# Antibody changes against a bacterial methyltransferase DNA-binding domain protein

The target is a bacterial methylated-DNA-[protein]-cysteine S-methyltransferase DNA binding domain-containing protein.

Target sequence (residues named without a prefix): MSTFLRAVRRVVLAIPRGTTLSYGEVALRAGKPGGARAVVAALHRLDDIPWWRVARHDGTLAPQVAHQQAALLRQEGWKPRRRPAKRG

Starting antibody Fv (heavy chain H: and light chain L:, each numbered sequentially): VH: QVQLVQSGAEVKKPGASVKVSCKASGYTFINYGINWVRQAPRQGLEWMGMIIVQADAIRYAQKFKDRVTMTRDTSTSTVYMELSSLRSEDTAVYYCARSDIGRRYGDYLDYWGQGTLVTVSS VL: DIVMTQTPLSLSVTPGQPASISCRSSESLLVDDFVNLLYWYLHKPGQPPQLLIYLASKRYSGVPDRFSGSGSGTDFTLKISRVEAEDVGVYYCMQYLDNLATFGGGTKVEIK

Predicted structure:
């Protein structure tokens, strides 16, 4: 396992249940500032990590995994904090 | 060793329900989803839905969503699939199969149960 | 629903010869610019289906190296470099975007 993969694993395992970090925040803590895309690649290679605790900076979830990610986060007590759009 | 053991064959009348069990062993049950796939005679494989065991969260195929219910019992490492309002075209072999949720994109349907024949006859 | 179309519907092969099976999806299966959520299964008579290829091109543990998968986006291929008697059965492709799977219609492979 590469040094970067080990660092991403360590950072993600430390994210508390029901909370998230952004991809950029994980990249920074893993020693690769600006490496958000490298974190996406790392999440595909790493086993047995709470990958669902890594979300976009605005709190939205990647569409291709959104159902599973939201389910796992909600089980941990996570709630989306986006204010509802105004409805007439 | 990873093993999925399903309940035995069932014969049902139209309009009844059937509940098939899938007991998992040899792995950490909550780290996987359980999927249900069926095959009617002379037909292909048809995915019915899945349950994310850890979250008790379910996705159903559109075709089945009004008739299928999936549940789990973590104390016995067992998932159940119940299909209601049975019709003759529901005659099929029903399989459970696991999917890895510990990776963002993993090995899907890597281990399968032995299958359960459900026959719906008038 | 994402529609998966396989060709041919059946294939009769002389032992030792290659076989090729095509799978096309109605939507792109390429995610994150490098991962294709495409899977291949073999369903032999009297057995449950078995996983052969995951993520379009990765061989599952224990699968012989005569099986290979390729393709990206909407077009995928499973190749068997030298068909053997134990390879008889029905081959299925499957997509699994966002925990909603669909199978292709299947390709029956027989020995002639």
């Amino acid at each position: 396992m590469s040094t970067f993969l080990r660092a991403v694993r360590r950072v993600v395992l430390a994210i508390p249940r029901g909370t998230t970090l952004s991809y950029g925040e994980v990249a920074l803590r893993a020693g690769k500032p600006g490496g958000a895309r490298a974190v996406v690649a790392a999440l595909h290679r790493l086993d047995d990590i709470p990958w669902w605790r890594v979300a976009r900076h605005d709190g939205t979830l990647a569409p291709q995994v959104a159902h599973q990610q939201a389910a796992l986060l909600r089980q941990e007590g996570w709630k989306p904090r986006r204010r509802p759009a105004k409805r007439g | 060793q990873v093993q999925l053991v399903q309940s035995g064959a069932e014969v049902k009348k139209p309009g009844a329900s059937v509940k098939v069990s899938c007991k998992a062993s040899g792995y950490t049950f909550i780290n996987y989803g359980i999927n249900w796939v069926r095959q009617a005679p002379r037909q292909g494989l048809e995915w019915m839905g899945m349950i994310i065991v850890q979250a008790d969260a379910i996705r159903y195929a559109q075709k089945f969503k009004d008739r299928v219910t999936m549940t789990r019992d973590t104390s016995t490492s067992t998932v159940y699939m119940e299909l209601s309002s049975l019709r003759s075209e529901d005659t099929a072999v029903y399989y459970c199969a696991r999917s890895d949720i510990g990776r963002r994109y993993g090995d899907y349907l890597d281990y399968w149960g032995q299958g359960t024949l459900v026959t719906v006859s008038s | 629903d994402i529609v998966m179309t396989q060709t041919p519907l059946s294939l009769s092969v002389t032992p030792g010869q290659p076989a090729s099976i095509s799978c096309r999806s109605s939507e792109s299966l390429l995610v994150d610019d490098f991962v294709n959520l495409l899977y291949w299964y073999l369903h032999k008579p009297g057995q449950p289906p078995q996983l052969l290829i995951y993520l379009a091109s990765k061989r599952y543990s224990g699968v012989p190296d005569r099986f290979s998968g390729s393709g990206s986006g909407t077009d995928f291929t499973l190749k068997i470099s030298r068909v053997e008697a134990e390879d008889v059965g029905v081959y299925y492709c499957m997509q699994y975007l966002d925990n909603l799977a669909t199978f292709g219609g299947g390709t029956k492979v027989e020995i002639k």

All structures and shifts in binding described here are computed predictions, unconfirmed by experiment.

Mutant 1 has threonine in place of H:Ile58, in CDR-H2. The modelled interface improves, and the change is carried forward. Isoleucine only grazes the target's His67, whereas threonine hydrogen-bonds to it through its backbone, and L:Asp98 gains contact with Val65. Since the bond uses the main chain, the smaller, polar side chain may act indirectly, by letting the loop settle.

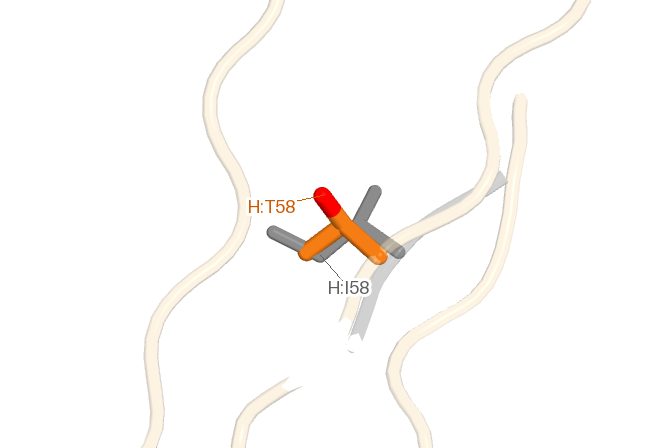
Threonine in place of H:Ile58, with the old side chain gray and the new one orange; target residues, blue in close-ups, are too distant to appear here. These views use one predicted model apiece and draw its polar contacts as dashes; the text counts only contacts that most of the models share.

Mutant 2 puts tyrosine in place of both H:Ile52 and H:Ala55. It is expected to be a much weaker binder than the best design so far. The original pair lies against a target helix, covering Gln68, Ala71, Leu72 and Gln75. The mutant has no reliable placement, perhaps because two large rings crowd that helix.

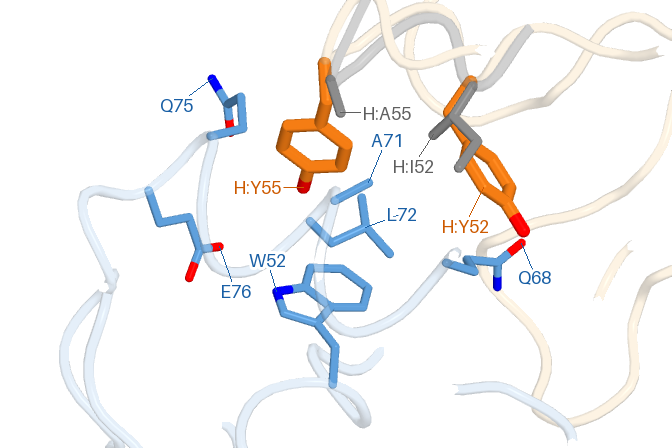
Tyrosines in place of H:Ile52 and H:Ala55, overlaid on the earlier pose beside Gln68, Ala71, Leu72 and Gln75.

Mutant 3 carries tryptophan in place of H:Arg104, in CDR-H3. The modelled interface deteriorates sharply. Arginine hydrogen-bonds to Tyr23 and rests against Leu43 and Trp51. Tryptophan touches these residues and also Val40, His44 and Val65, but loses the hydrogen bond. Broader packing apparently cannot replace arginine's long reach and charged, hydrogen-donating tip.

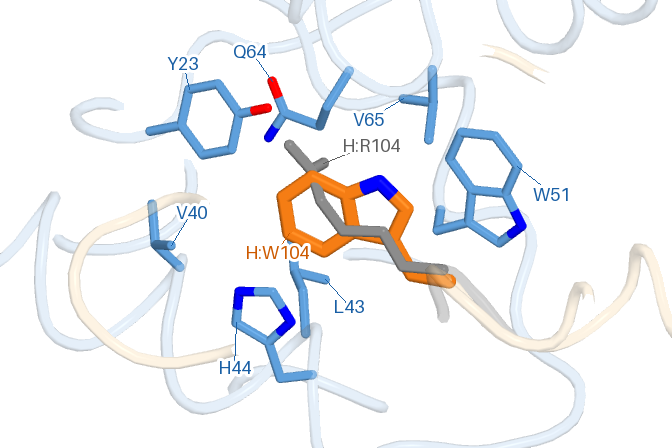
Tryptophan in place of H:Arg104, among Tyr23, Leu43, His44 and Trp51.

Mutant 4 combines glutamate in place of H:Arg104 with leucine in place of H:Tyr105. This is expected to hurt greatly. The changes remove the side chains that hydrogen-bond to Tyr23 and Gln64 and reverse a charge. Either change could be responsible, and the new contacts are too uncertain to read.

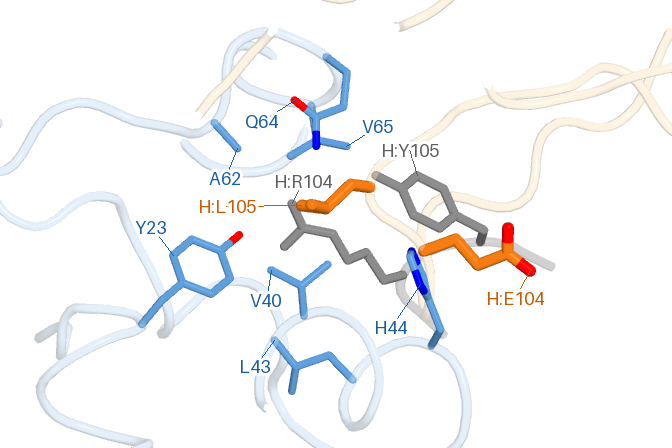
Glutamate in place of H:Arg104 and leucine in place of H:Tyr105, near Tyr23, Leu43, Gln64 and Val65.

Mutant 5 has lysine in place of H:Arg103 and phenylalanine in place of L:Asp32, in CDR-L1. A far weaker binder is expected. The arginine forms a salt bridge with Asp47, while the aspartate touches Val40 and hydrogen-bonds to Gln64. Lysine keeps the charge and phenylalanine cannot keep the hydrogen bond, but without separate mutants or a dependable structure, neither can be blamed alone.

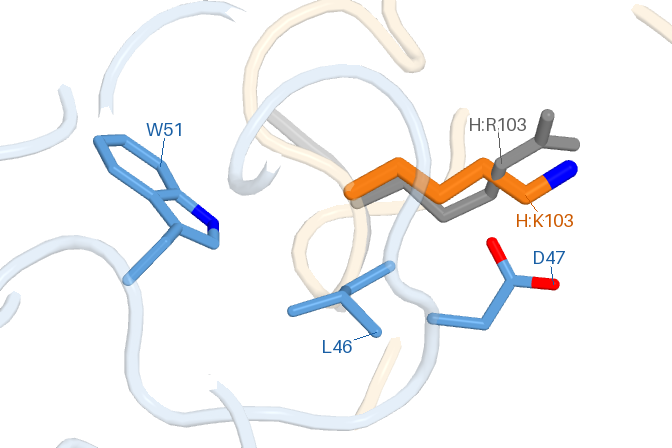
Lysine in place of H:Arg103, beside Leu46, Asp47 and Trp51.

Mutant 6 pairs glutamate in place of H:Ile52 with histidine in place of L:Val35. The modelled interface deteriorates severely. Isoleucine lies against Gln68 and Leu72, and valine against His44, while the mutant's position is uncertain. Polar replacements may suit these packing sites poorly, since burying them means stripping away water.

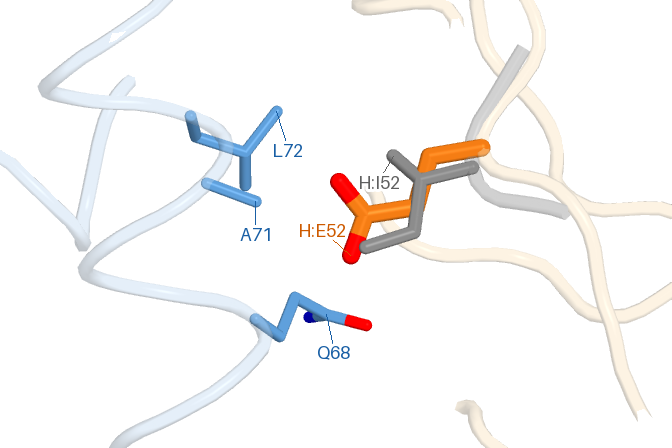
Glutamate in place of H:Ile52, overlaid on the earlier pose near Gln68, Ala71 and Leu72.

Mutant 7 puts serine in place of H:Gly102. Predicted binding is essentially unchanged, so glycine stays. Serine preserves the backbone-to-backbone hydrogen bonds with Asp48 and Ile49, and adds packing and a hydrogen bond to Asp48. The extra bond may merely replace one made with water.

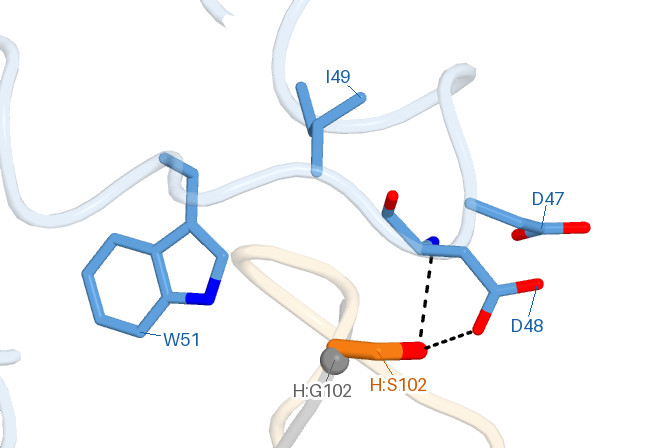
Serine in place of H:Gly102, alongside Asp47, Asp48, Ile49 and Trp51.

Mutant 8 carries aspartate in place of H:Ile52 and leucine in place of L:Val31. Together they are expected to hurt badly. The original residues contact Gln68 and Leu72, and Gln64, respectively, and no trustworthy arrangement emerges for their replacements. Every mutant lacking H:Ile52 fares poorly, suggesting that its shape and hydrophobicity matter, though each also carries another change.

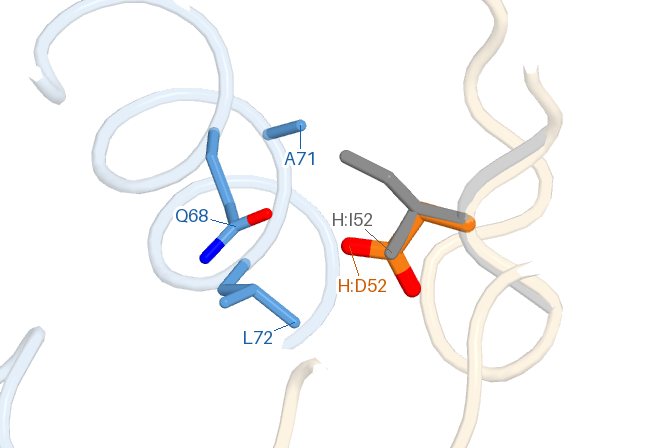
Aspartate in place of H:Ile52, overlaid on the earlier pose near Gln68, Ala71 and Leu72.

Mutant 9 has histidine in place of H:Arg59. It is expected to be a much weaker binder. Arginine lies against the target's His67, whereas the mutant cannot be placed with confidence. A short, rigid ring may be unable to follow the path of the flexible arginine.

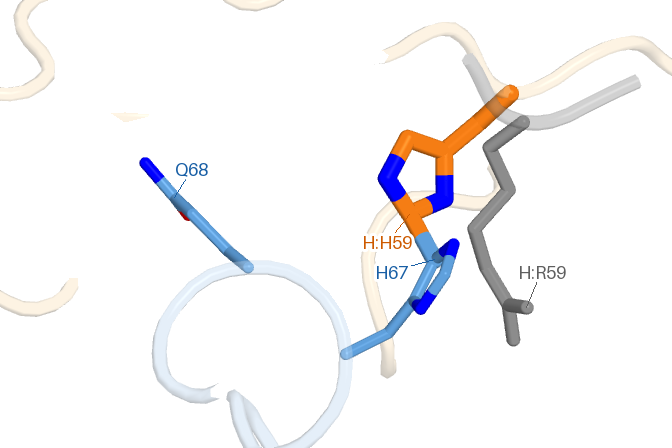
Histidine in place of H:Arg59, beside His67 and Gln68.

Mutant 10 puts asparagine in place of H:Ala55. The modelled interface deteriorates greatly. Alanine's methyl group nestles among Ala71, Leu72 and Gln75, and with asparagine the complex becomes ill defined. This patch of helix probably has little room for a larger, polar group.

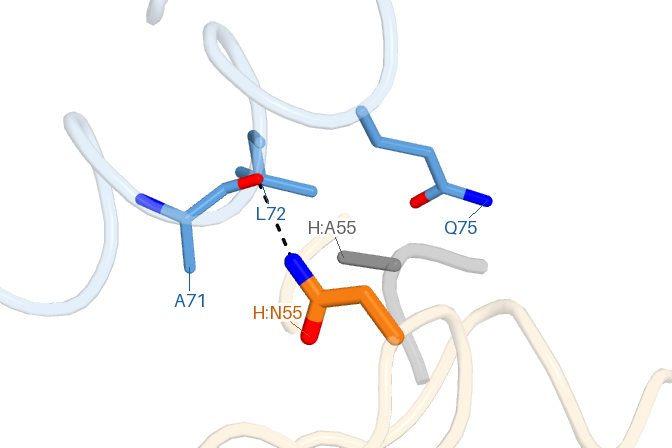
Asparagine in place of H:Ala55, facing Ala71, Leu72 and Gln75.

Mutant 11 carries tyrosine in place of H:Arg59. The change is expected to hurt severely. Tyrosine could in principle stack on His67, arginine's partner, but no convincing bound structure appears. As with histidine, a stiff ring may fit badly here.

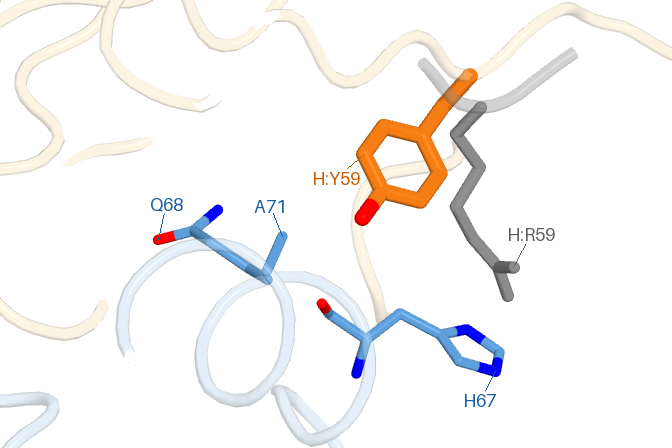
Tyrosine in place of H:Arg59, near His67, Gln68 and Ala71.

Mutant 12 combines arginine in place of H:Gln54 with histidine in place of L:Asp98, in CDR-L3. It is expected to be a stronger binder, and both changes join the best design so far. Arginine touches Leu72, as glutamine does. Histidine keeps the backbone pairing with Gln64, but trades aspartate's other contacts, including hydrogen bonds to the Ala66 and His67 backbone, for packing against Pro63 and a bond to its backbone. Next door, L:Asn99 gains a bond to the Gln68 backbone. Contacts shift more in the light chain, but neither change is tested alone.

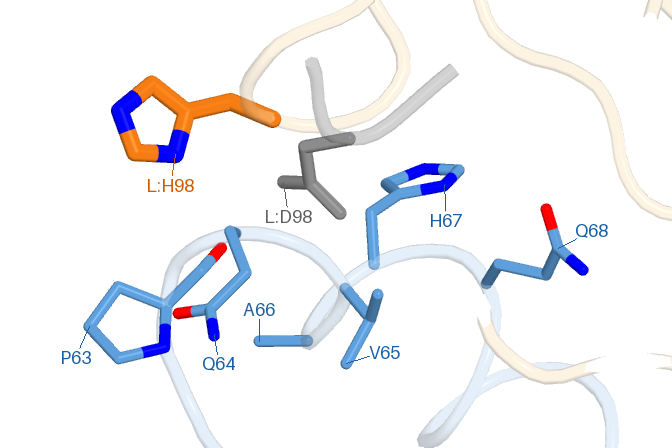
Histidine in place of L:Asp98, along the target stretch from Pro63 to Gln68.

Mutant 13 has glutamate in place of H:Ala55. A far weaker binder is expected. Alanine's fit against Ala71, Leu72 and Gln75 gives way to an uncertain placement. Neutral asparagine also does badly, so size or polarity is a likelier cause than charge alone.

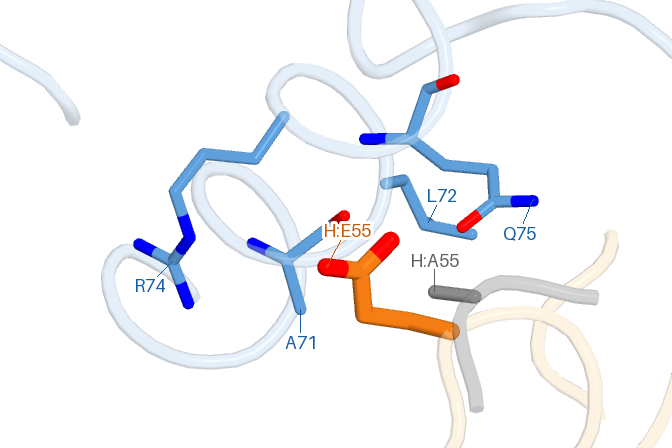
Glutamate in place of H:Ala55, near Ala71, Leu72, Arg74 and Gln75.

Mutant 14 puts glutamine in place of H:Arg59. The modelled interface holds about steady, and arginine is retained. Glutamine keeps the His67 contact, while Leu72 loses H:Arg54 as a partner and gains H:Ile101. Set beside histidine and tyrosine, this suggests that position 59 needs a flexible side chain more than a positive charge.

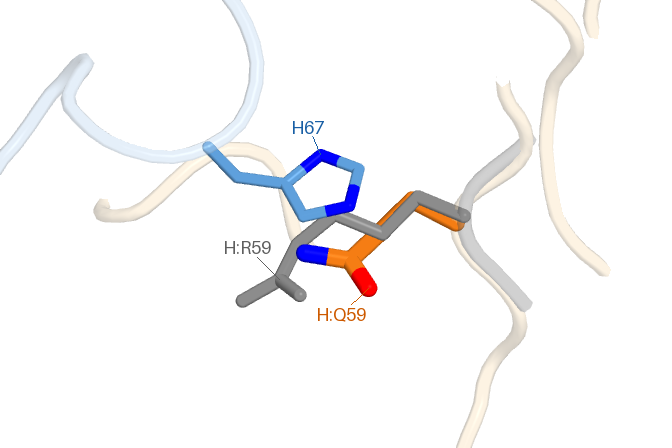
Glutamine in place of H:Arg59, beside His67.

Mutant 15 carries asparagine in place of H:Gly33, in CDR-H1. The change is expected to help and is kept. Glycine has no consistent target contact, whereas asparagine hydrogen-bonds to Gln68, a plausible source of the gain. Other contacts also move: H:Ile101 shifts from Gln68 to Trp52, H:Tyr105 meets His44, and H:Thr58 recovers its bond to His67. H:Arg103 loses packing on Asp47 and a backbone bond to Trp51, but keeps its salt bridge.

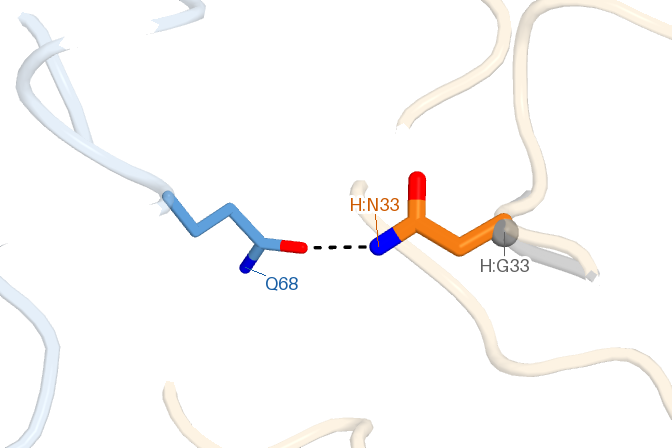
Asparagine in place of H:Gly33, beside Gln68.

Mutant 16 has asparagine in place of H:Gly102 and tryptophan in place of H:Arg103. The modelled interface deteriorates sharply. Asparagine touches Asp47 but lacks glycine's backbone bonds to Asp48 and Ile49. Tryptophan keeps the His44 contact but cannot form the Asp47 salt bridge. H:Arg104 also leaves Leu43 and H:Tyr105 loses its bond to Gln64, suggesting that the pair disturbs much of CDR-H3.

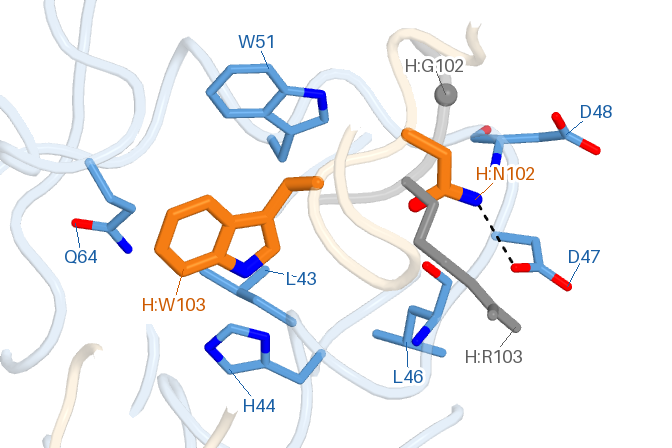
Asparagine in place of H:Gly102 and tryptophan in place of H:Arg103, near His44, Asp47, Asp48 and Trp51.

The best design overall is mutant 15, which carries H:Asn33, H:Arg54, H:Thr58 and L:His98. Its interface is confidently modelled, and it is expected to be a much stronger binder than the starting design.

Its sequence: VH: QVQLVQSGAEVKKPGASVKVSCKASGYTFINYNINWVRQAPRQGLEWMGMIIVRADATRYAQKFKDRVTMTRDTSTSTVYMELSSLRSEDTAVYYCARSDIGRRYGDYLDYWGQGTLVTVSS VL: DIVMTQTPLSLSVTPGQPASISCRSSESLLVDDFVNLLYWYLHKPGQPPQLLIYLASKRYSGVPDRFSGSGSGTDFTLKISRVEAEDVGVYYCMQYLHNLATFGGGTKVEIK

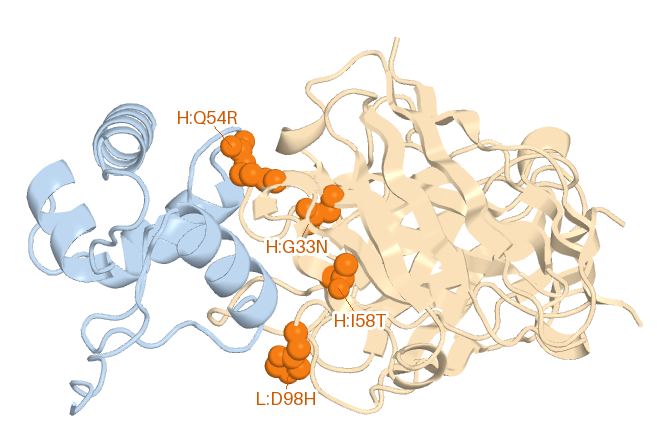
The whole final complex, with the target pale blue, the antibody pale orange and the side chains that differ from the start as orange spheres.

Against this target, the predictions favor a CDR-H3 that pairs its backbone with Asp48 and Ile49 through a small residue, glycine or serine, at H:102, and reaches Tyr23 with arginine at H:104. The favored design also has a positive charge at H:103 facing Asp47, hydrogen bonds from H:Tyr105 and L:Asp32 to Gln64, and hydrophobic packing from H:Ile52, L:Val31 and L:Val35, although these positions are changed only in double mutants.

Along the helix from His67 to Gln75, the predictions favor alanine at H:55, threonine at H:58, flexible arginine or glutamine at H:59, and a hydrogen-bonding asparagine at H:33. H:Arg54 and L:His98 are favored as a pair. The predictions argue against larger residues at H:55, rings at H:59, and trading CDR-H3's polar contacts for bulk, even when that bulk touches more of the target.